The starting design was a nanobody modelled against a Toxin SymE-like domain-containing protein from Enterobacterales, with all three CDR loops resting on the target. The structures and binding effects described here are computed predictions, plausible but never measured. Residues are numbered sequentially along each chain, not by an antibody scheme.

Target sequence: MSIQAAFYQGELPALTLTGRELAQAGFTANTLFRISLYRNGLILTRLDEDTDIAALLAELDGHDREGADWIRENGELYLAGDWLTRSGLPGQSLNIELLPGKIIIIRAEVGTMLA

Starting nanobody: QVQLQESGGGLVQAGGSLRLSCAASGSSYYPLSSDWDRQAPGKQRELVATIYYNGKTKYADSVKGRFTISRDNAKNTVYLQMNSLKPEDTAVYYCNARYLRGGGYYERYWGQGTQVTVSS

Folding the sequences together gives this model.
């Protein structure tokens, strides 16, 4: 079974990730994760009890390319607002790679024609 | 929409103790951090103590060993236990907290402050 992604258009764009593979990668309900803007997408990193929260907050204060959020109570990973828009992902086909404690979301390249 | 309200300030003799409370309302989530800051007349505001989501704490050197920050998550309340108070601890004490507000954003909220006066 693969992770499912759904875009929603409203006042601000939103993306929801669901699926059992999300929890299997360590993104379980009520866990904290970091959001990092990457050149063509987002990197999401699960944070645990060892996380240096002071360092995390300093990065969030000092950079407009880092964010954080909770996995929702219902197990959904929800992304919305400026972070999502600035990622360039809304309206695009996505490549989602799941690794232990990490999710990489990038724009899938489409339309390369081979001779 | 998150509101923070300090209480527990007052007048105390040097060497005495006070316990400050910071009660939060308007959110069903816990903050990533809660801080106590203080500002004495004519001085810049300074950080006194922090408690993070994972329970770790941090203190200004001037209060280490005398002040203890703690929290009661069931009451959405953060405390500052102040022991061995000195006249130089006299200040308005402010709580503040950083909450995740969805979509990768956080916001910092401040209380209105509570006066602590330590007489010599």
């Amino acid at each position: 079974m693969s992770i499912q992604a759904a875009f929603y258009q409203g006042e601000l764009p939103a993306l929801t990730l669901t699926g059992r593979e999300l929890a299997q990668a360590g993104f379980t309900a009520n866990t904290l994760f970091r959001i990092s803007l990457y050149r063509n997408g987002l990197i999401l990193t699960r944070l645990d009890e060892d996380t240096d929260i002071a360092a995390l907050l300093a990065e969030l204060d000092g950079h407009d390319r880092e964010g954080a959020d909770w996995i929702r109570e219902n197990g959904e990973l929800y992304l919305a607002g400026d972070w999502l828009t600035r990622s360039g992902l809304p309206g695009q086909s996505l490549n989602i790679e799941l690794l232990p404690g990490k999710i990489i979301i990038i724009r899938a390249e489409v339309g390369t024609m081979l001779a | 929409q998150v509101q923070l309200q300090e209480s527990g300030g007052g007048l105390v003799q040097a060497g005495g103790s006070l316990r400050l409370s910071c009660a939060a309302s308007g959110s069903s989530y816990y903050p990533l951090s809660s801080d106590w800051d203080r500002q004495a007349p004519g001085k810049q505001r300074e950080l006194v103590a922090t408690i993070y989501y994972n329970g770790k704490t941090k203190y200004a050197d001037s209060v280490k060993g005398r002040f203890t920050i703690s929290r009661d998550n069931a009451k959405n309340t953060v405390y500052l236990q102040m022991n061995s108070l000195k006249p130089e601890d006299t200040a308005v004490y402010y709580c503040n907290a950083r909450y995740l507000r969805g979509g990768g954003y956080y916001e910092r909220y401040w209380g209105q402050g509570t006066q602590v006066t330590v007489s010599s």

In CDR1, Y29 lay against target W70, and the binder's L32 met the target's own L32 and L57. In CDR2, Y52 covered target I53 and A54, Y53 touched target W70, and N54 hydrogen-bonded to the backbone of target E49 and T51. From CDR3, R98 formed a salt bridge with target D61, L100 lay along target A68 to W70, Y105 met target W83, and Y106 reached target L60 and D61. Every substitution below was made in the binder, starting from the current lead.

Y30F removed the hydroxyl from a CDR1 tyrosine that only grazed target W70. Predicted binding was unchanged, and Y30 was kept. The phenylalanine was just as peripheral, so the hydroxyl probably had little to do at the interface.

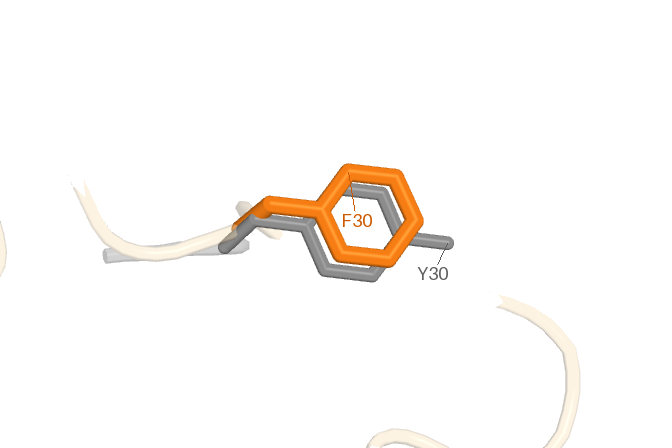
Y30F, with no target residue near enough to draw; close-ups show the old side chain in gray, the new one in orange and target residues in blue. Each close-up shows one of several predicted models, with close polar atoms joined by dashes; the description keeps to bonds found in a majority of the models.

L100I moved the branch point of the leucine lying along target A68, D69 and W70. It was predicted to be harmless, and the lead stayed as it was. Isoleucine covered the same three residues, suggesting that either aliphatic shape suited this surface.

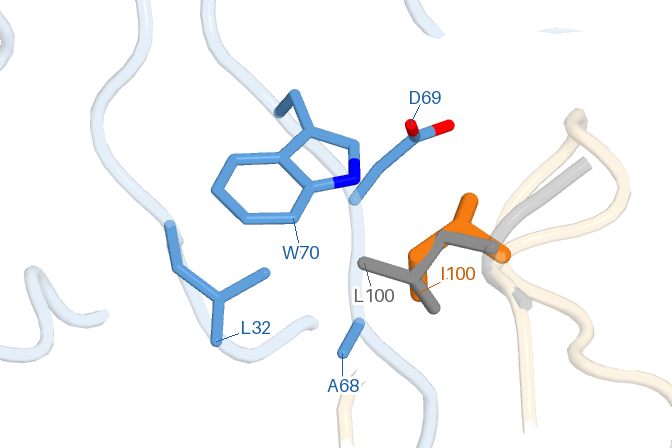
L100I beside target L32, A68, D69 and W70.

G104F put a ring on a CDR3 glycine that had only brushed target I35, G67 to D69 and W83. The mutant was predicted to bind more tightly and became the current lead. F104 nestled against target I35, L37, W83 and the stretch from D64 to G67, while binder G103 gained a backbone hydrogen bond with target A68. The ring apparently filled a largely hydrophobic pocket that glycine had left vacant.

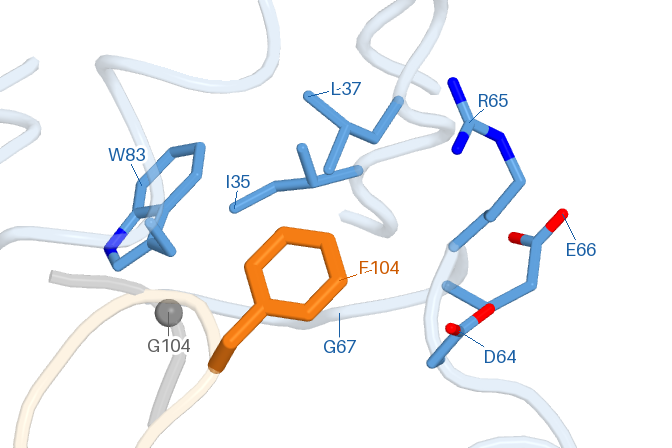
G104F among target I35, L37, D64 to G67 and W83.

Next door, Y105N replaced a tyrosine that rested on target G81 and W83 and hydrogen-bonded to the backbone of target D82. Predicted binding was essentially the same, and the tyrosine stayed. The asparagine made no lasting contact, so the tyrosine's interactions seem to have been worth less than they looked.

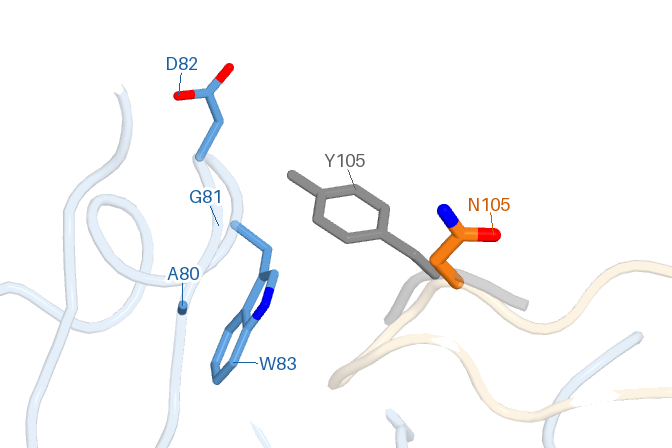
Y105N near target A80, G81, D82 and W83.

Y53F altered a CDR2 residue that, in the current lead, hydrogen-bonded to the backbone of target N30 and touched target L32 and W70. This was predicted to be harmful and was dropped. F53 still reached all three, without the hydrogen bond, but the binder shifted, separating its Y29 from target W70 and its Y52 from target A54. The cost may have come from this rearrangement as much as from the missing bond.

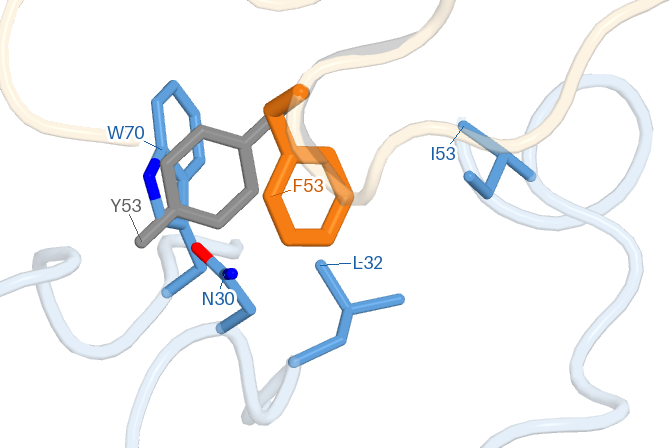
Y53F with target N30, L32, I53 and W70, the old binder laid onto the new pose.

Y52F made the same change to the tyrosine covering target I53 and A54. Predicted binding was weaker, so Y52 remained. F52 held only target I53, and binder N54 lost both of its hydrogen bonds to the target backbone. The hydroxyl had shown no bond of its own to the target, but it may have helped seat CDR2.

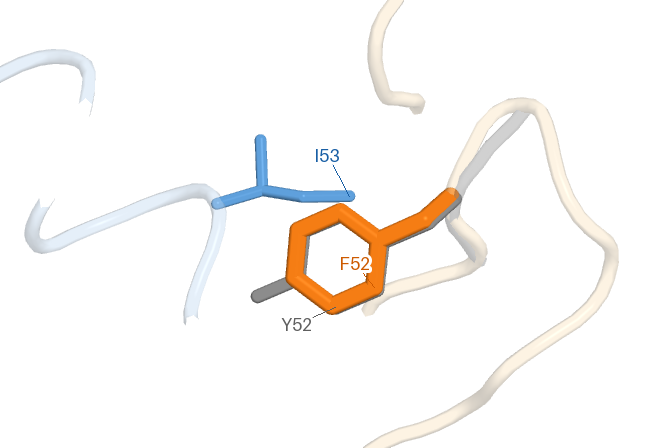
Y52F against target I53.

L32Q introduced an amide where the binder's leucine sat among target L32, L57 and W70. Predicted binding was greatly reduced, and the mutant was discarded. No reliable pose emerged, so its contacts could not be read. A polar group would presumably be costly to bury in such a hydrophobic patch.

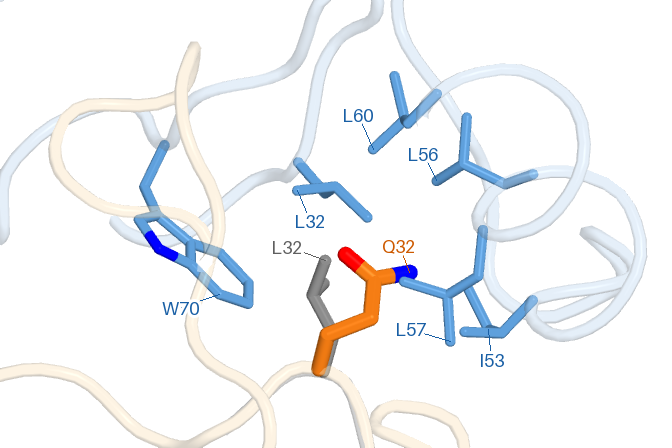
L32Q laid onto the earlier design's pose, near target L32, I53, L57, L60 and W70.

F104K exchanged the ring in the pocket of target I35, L37 and W83 for a flexible, charged chain. The mutant was predicted to bind much more weakly and was not kept. Lysine hydrogen-bonded to the backbone of target H63 and E66 and still touched W83, but no longer reached I35 or L37. The polar bonds apparently could not repay the lost hydrophobic burial.

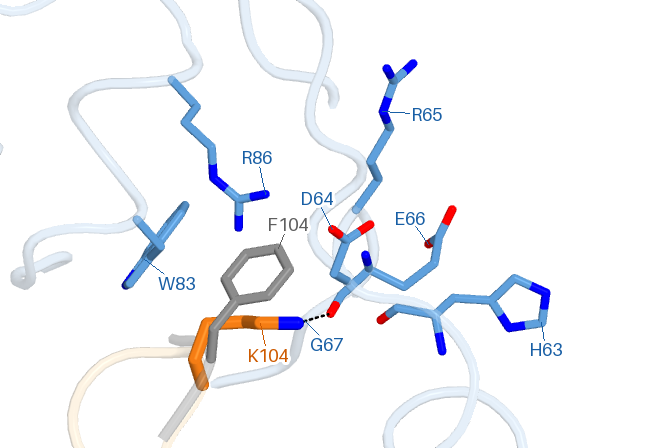
F104K with target H63 to G67, W83 and R86.

L32W enlarged the binder residue between target L32, L57 and W70. It was predicted to be very harmful, and leucine was retained. Tryptophan additionally reached target I53, A68 and D69, but the pose moved, and binder Y29, Y52 and N54 each lost a contact. The indole probably needed more room than the site offered.

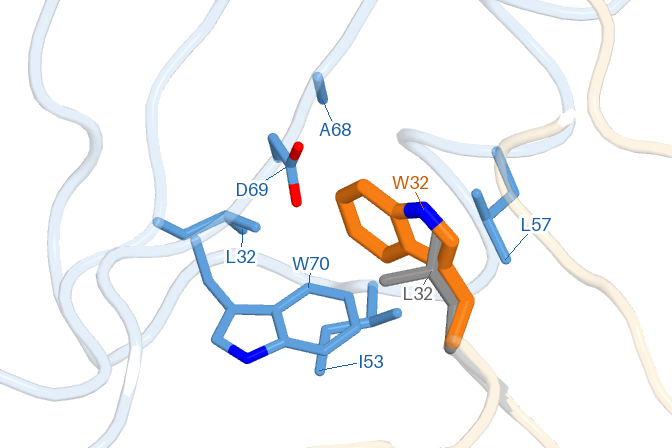
L32W among target L32, I53, L57 and A68 to W70, the old binder laid onto the new pose.

Y29R/Y53L replaced two tyrosines that flanked target W70, the second also touching target L32 and bonding to the backbone of N30. Predicted binding was improved, and this mutant became the current lead. R29 stayed against target W70 and added hydrogen bonds to target N30 and the backbone of I71, while L53 simply touched W70. Arginine can lie along a ring and still donate bonds at its tip, which may have helped, though neither substitution was tested alone.

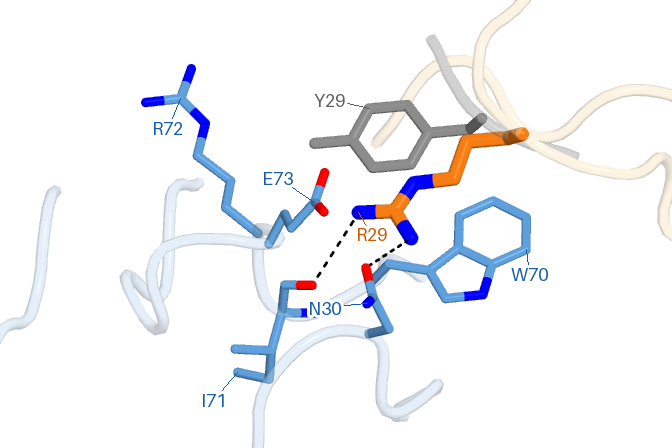
Y29R beside target N30, W70, I71, R72 and E73.

R98N/F104Y shortened the arginine paired with target D61 and added a hydroxyl to the ring in the target's I35, L37 and W83 pocket. Predicted binding was far weaker, and both were dropped. N98 lost the salt bridge and barely reached target L57. Y104 kept the ring's contacts and added hydrogen bonds to the backbone of target L37, R65 and E66. The lost charge pair is a plausible cause, but a buried hydroxyl could also have been to blame.

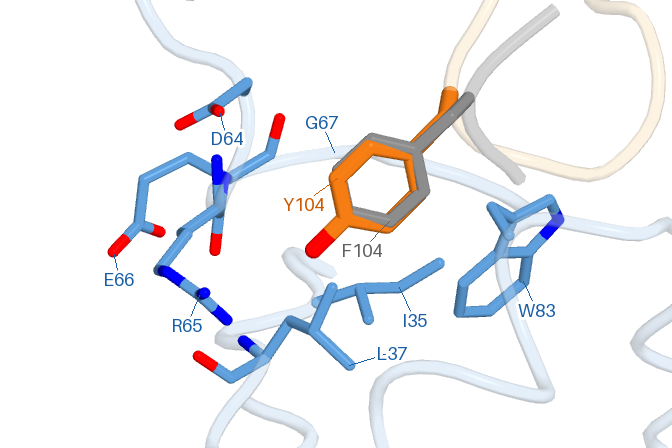
F104Y among target I35, L37, D64 to G67 and W83.

L100H set an imidazole in place of the leucine along target A68, D69 and W70. This was predicted to be strongly harmful, leaving the lead unchanged. Histidine bonded to the backbone of target A68 and still touched D69 and W70, but binder R29 traded its hydrogen bonds for a salt bridge with target D69, close to the like charge of target R72. Since isoleucine had been tolerated, the site seemed to prefer a nonpolar side chain.

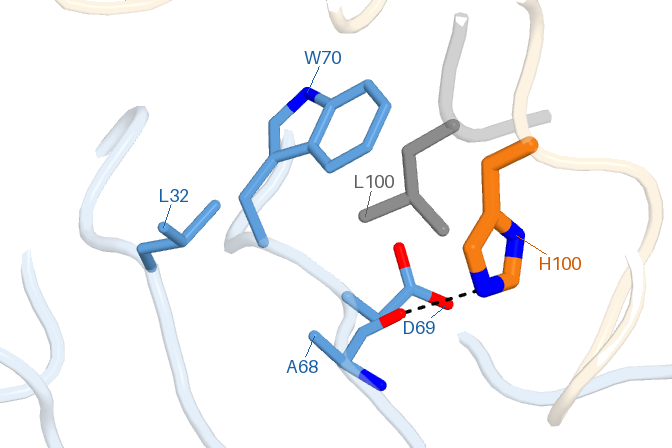
L100H beside target L32, A68, D69 and W70.

R29M/F104M placed methionine at both the arginine bonded to target N30 and I71 and the ring enclosed by target I35, L37 and W83. The mutant was predicted to bind more weakly and was set aside. M29 kept only the contact with target W70, while M104 retained the pocket contacts except target D64. Lost hydrogen bonds, a looser fit, or both could account for the result.

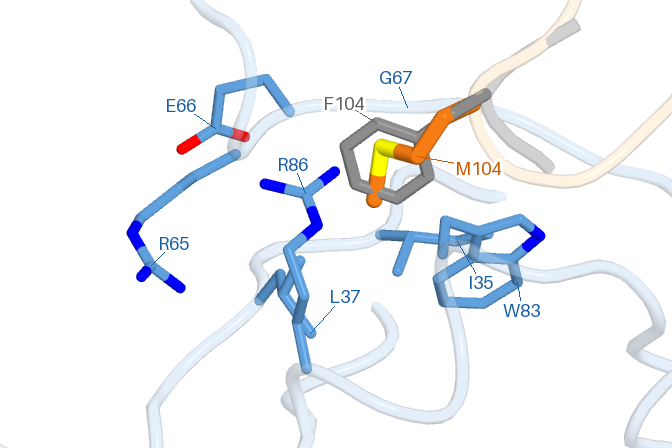
F104M with target I35, L37, R65 to G67, W83 and R86.

Y106L changed a CDR3 tyrosine that leaned on target L60 and hydrogen-bonded to the backbone of target L60 and D61. It was predicted to be helpful and was carried forward in the current lead. Leucine gave up both bonds but fitted against target L57 as well as L60. Nonpolar contact with this helix face was apparently worth more than the hydroxyl's bonds.

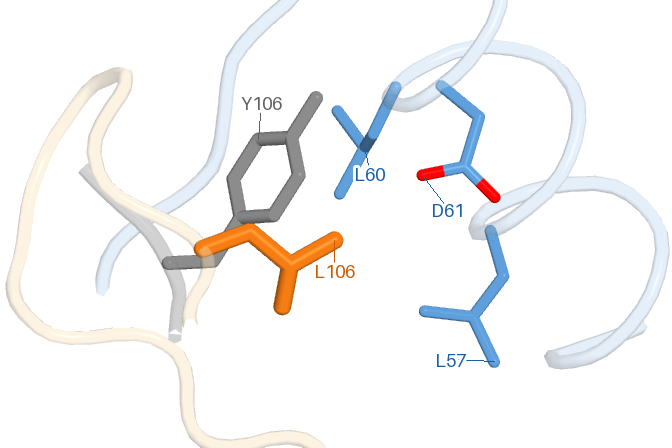
Y106L against target L57, L60 and D61.

F104G restored the original glycine, withdrawing the ring from target I35, L37, D64 to G67 and W83. Predicted binding was reduced, so F104 stayed. Glycine only skimmed target G67 and A68, supporting the view that filling the pocket mattered in this background too.

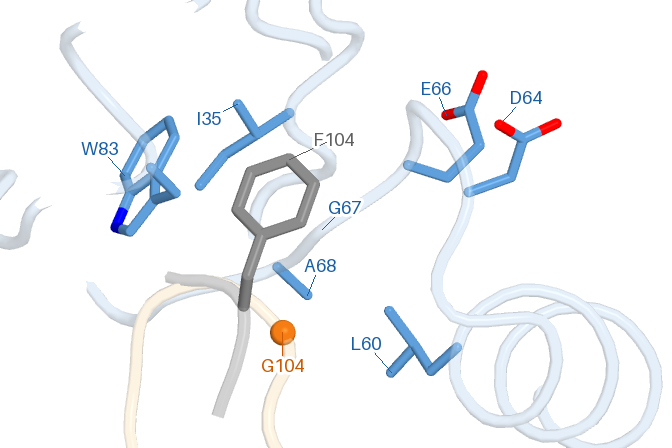
F104G near target I35, L60, D64, E66 to A68 and W83.

Y52W/L53E altered two CDR2 residues, the tyrosine now covering target I53, A54 and L57 and the leucine now touching target I53. The pair was predicted to be harmful and was not adopted. W52 lost target L57, and E53 hardly engaged target L32, I53 or W70. A carboxylate probably suited these hydrophobic neighbours poorly, although the larger ring may have shared the blame.

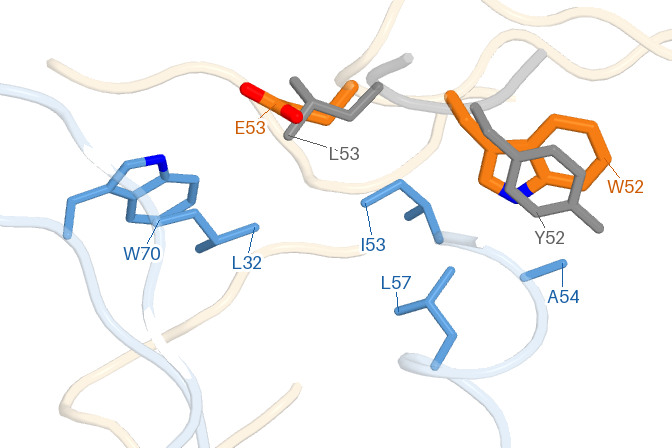
Y52W/L53E with target L32, I53, A54, L57 and W70.

L32F put a phenyl ring where the binder's leucine touched target L57 and W70. Predicted binding was much weaker, and leucine again remained. F32 also reached target L32, I53 and A68, yet binder R29 lost its hydrogen bonds and binder Y52 left target L57. As with tryptophan, extra bulk seemed to gain local contacts by unsettling those nearby.

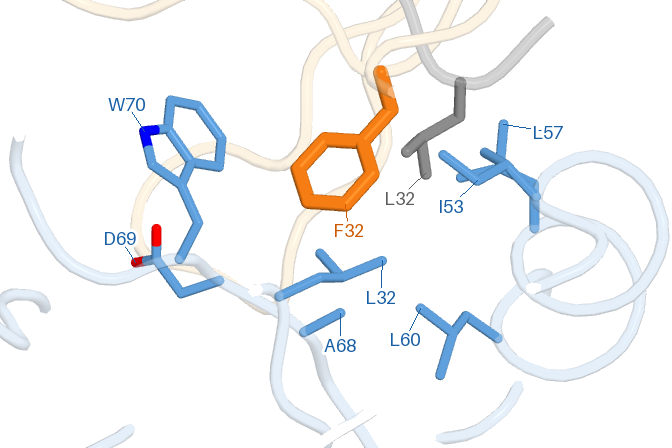
L32F among target L32, I53, L57, L60 and A68 to W70.

G102Q/F104D gave a side chain to a glycine that grazed target A68 and D69, and put an acid in place of the ring against target I35, L37 and W83. The mutant was predicted to bind far more weakly and was rejected. The backbone of Q102 hydrogen-bonded to target W83, while D104 touched W83 and formed a salt bridge with target R86, abandoning I35 and L37. This echoed the lysine result, though losing a flexible glycine may also have hurt.

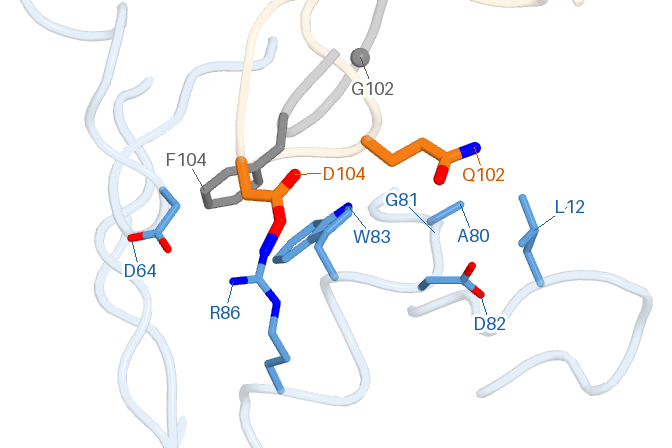
G102Q/F104D with target D64, A80 to W83 and R86.

R29K/N54Y changed the arginine engaging target N30, W70 and I71, along with the asparagine that touched target I53 and bonded to the backbone of T51. Predicted binding was unchanged, and the current lead stood. K29 kept target N30 and W70 but lost I71, while Y54 traded its hydrogen bond for contact with target D48, E49, T51 and I53. Both may have been neutral, or their effects may have cancelled.

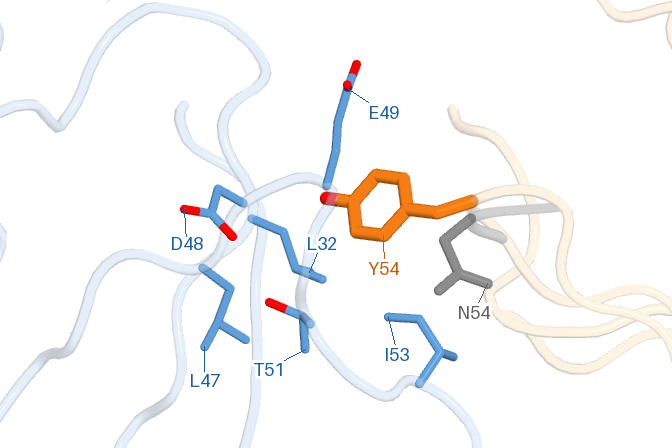
N54Y beside target L47 to E49, T51 and I53.

The best design overall carried Y29R/Y53L/G104F/Y106L. It was predicted to bind much more tightly than the starting nanobody, with a confidently modelled interface.

Final nanobody: QVQLQESGGGLVQAGGSLRLSCAASGSSRYPLSSDWDRQAPGKQRELVATIYLNGKTKYADSVKGRFTISRDNAKNTVYLQMNSLKPEDTAVYYCNARYLRGGFYLERYWGQGTQVTVSS

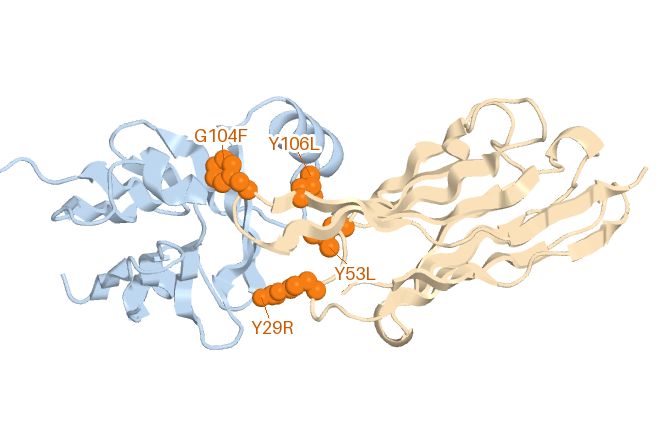
The whole final complex, with the target in pale blue, the binder in pale orange and side chains that differ from the start as orange spheres.

For this target, the predictions favored well-fitted hydrophobic side chains at a few binder positions: phenylalanine at 104 for the pocket of target I35, L37 and W83, leucine at 32 against target L57 and W70, leucine or isoleucine at 100 along target A68 to W70, and leucine at 106 on target L57 and L60. Tyrosine was preferred at 52, over target I53 and A54. With less certainty, because these came from paired substitutions, they favored a long basic residue at 29 near target N30 and W70, leucine at 53, and arginine at 98 opposite target D61. Binder positions 30 and 105, and perhaps 54, appeared tolerant. The predictions argued against a charge or an empty pocket at 104, an aromatic or polar residue at 32, and histidine at 100. Added hydrogen bonds and broader contact were not reliable gains when they came at the expense of hydrophobic fit.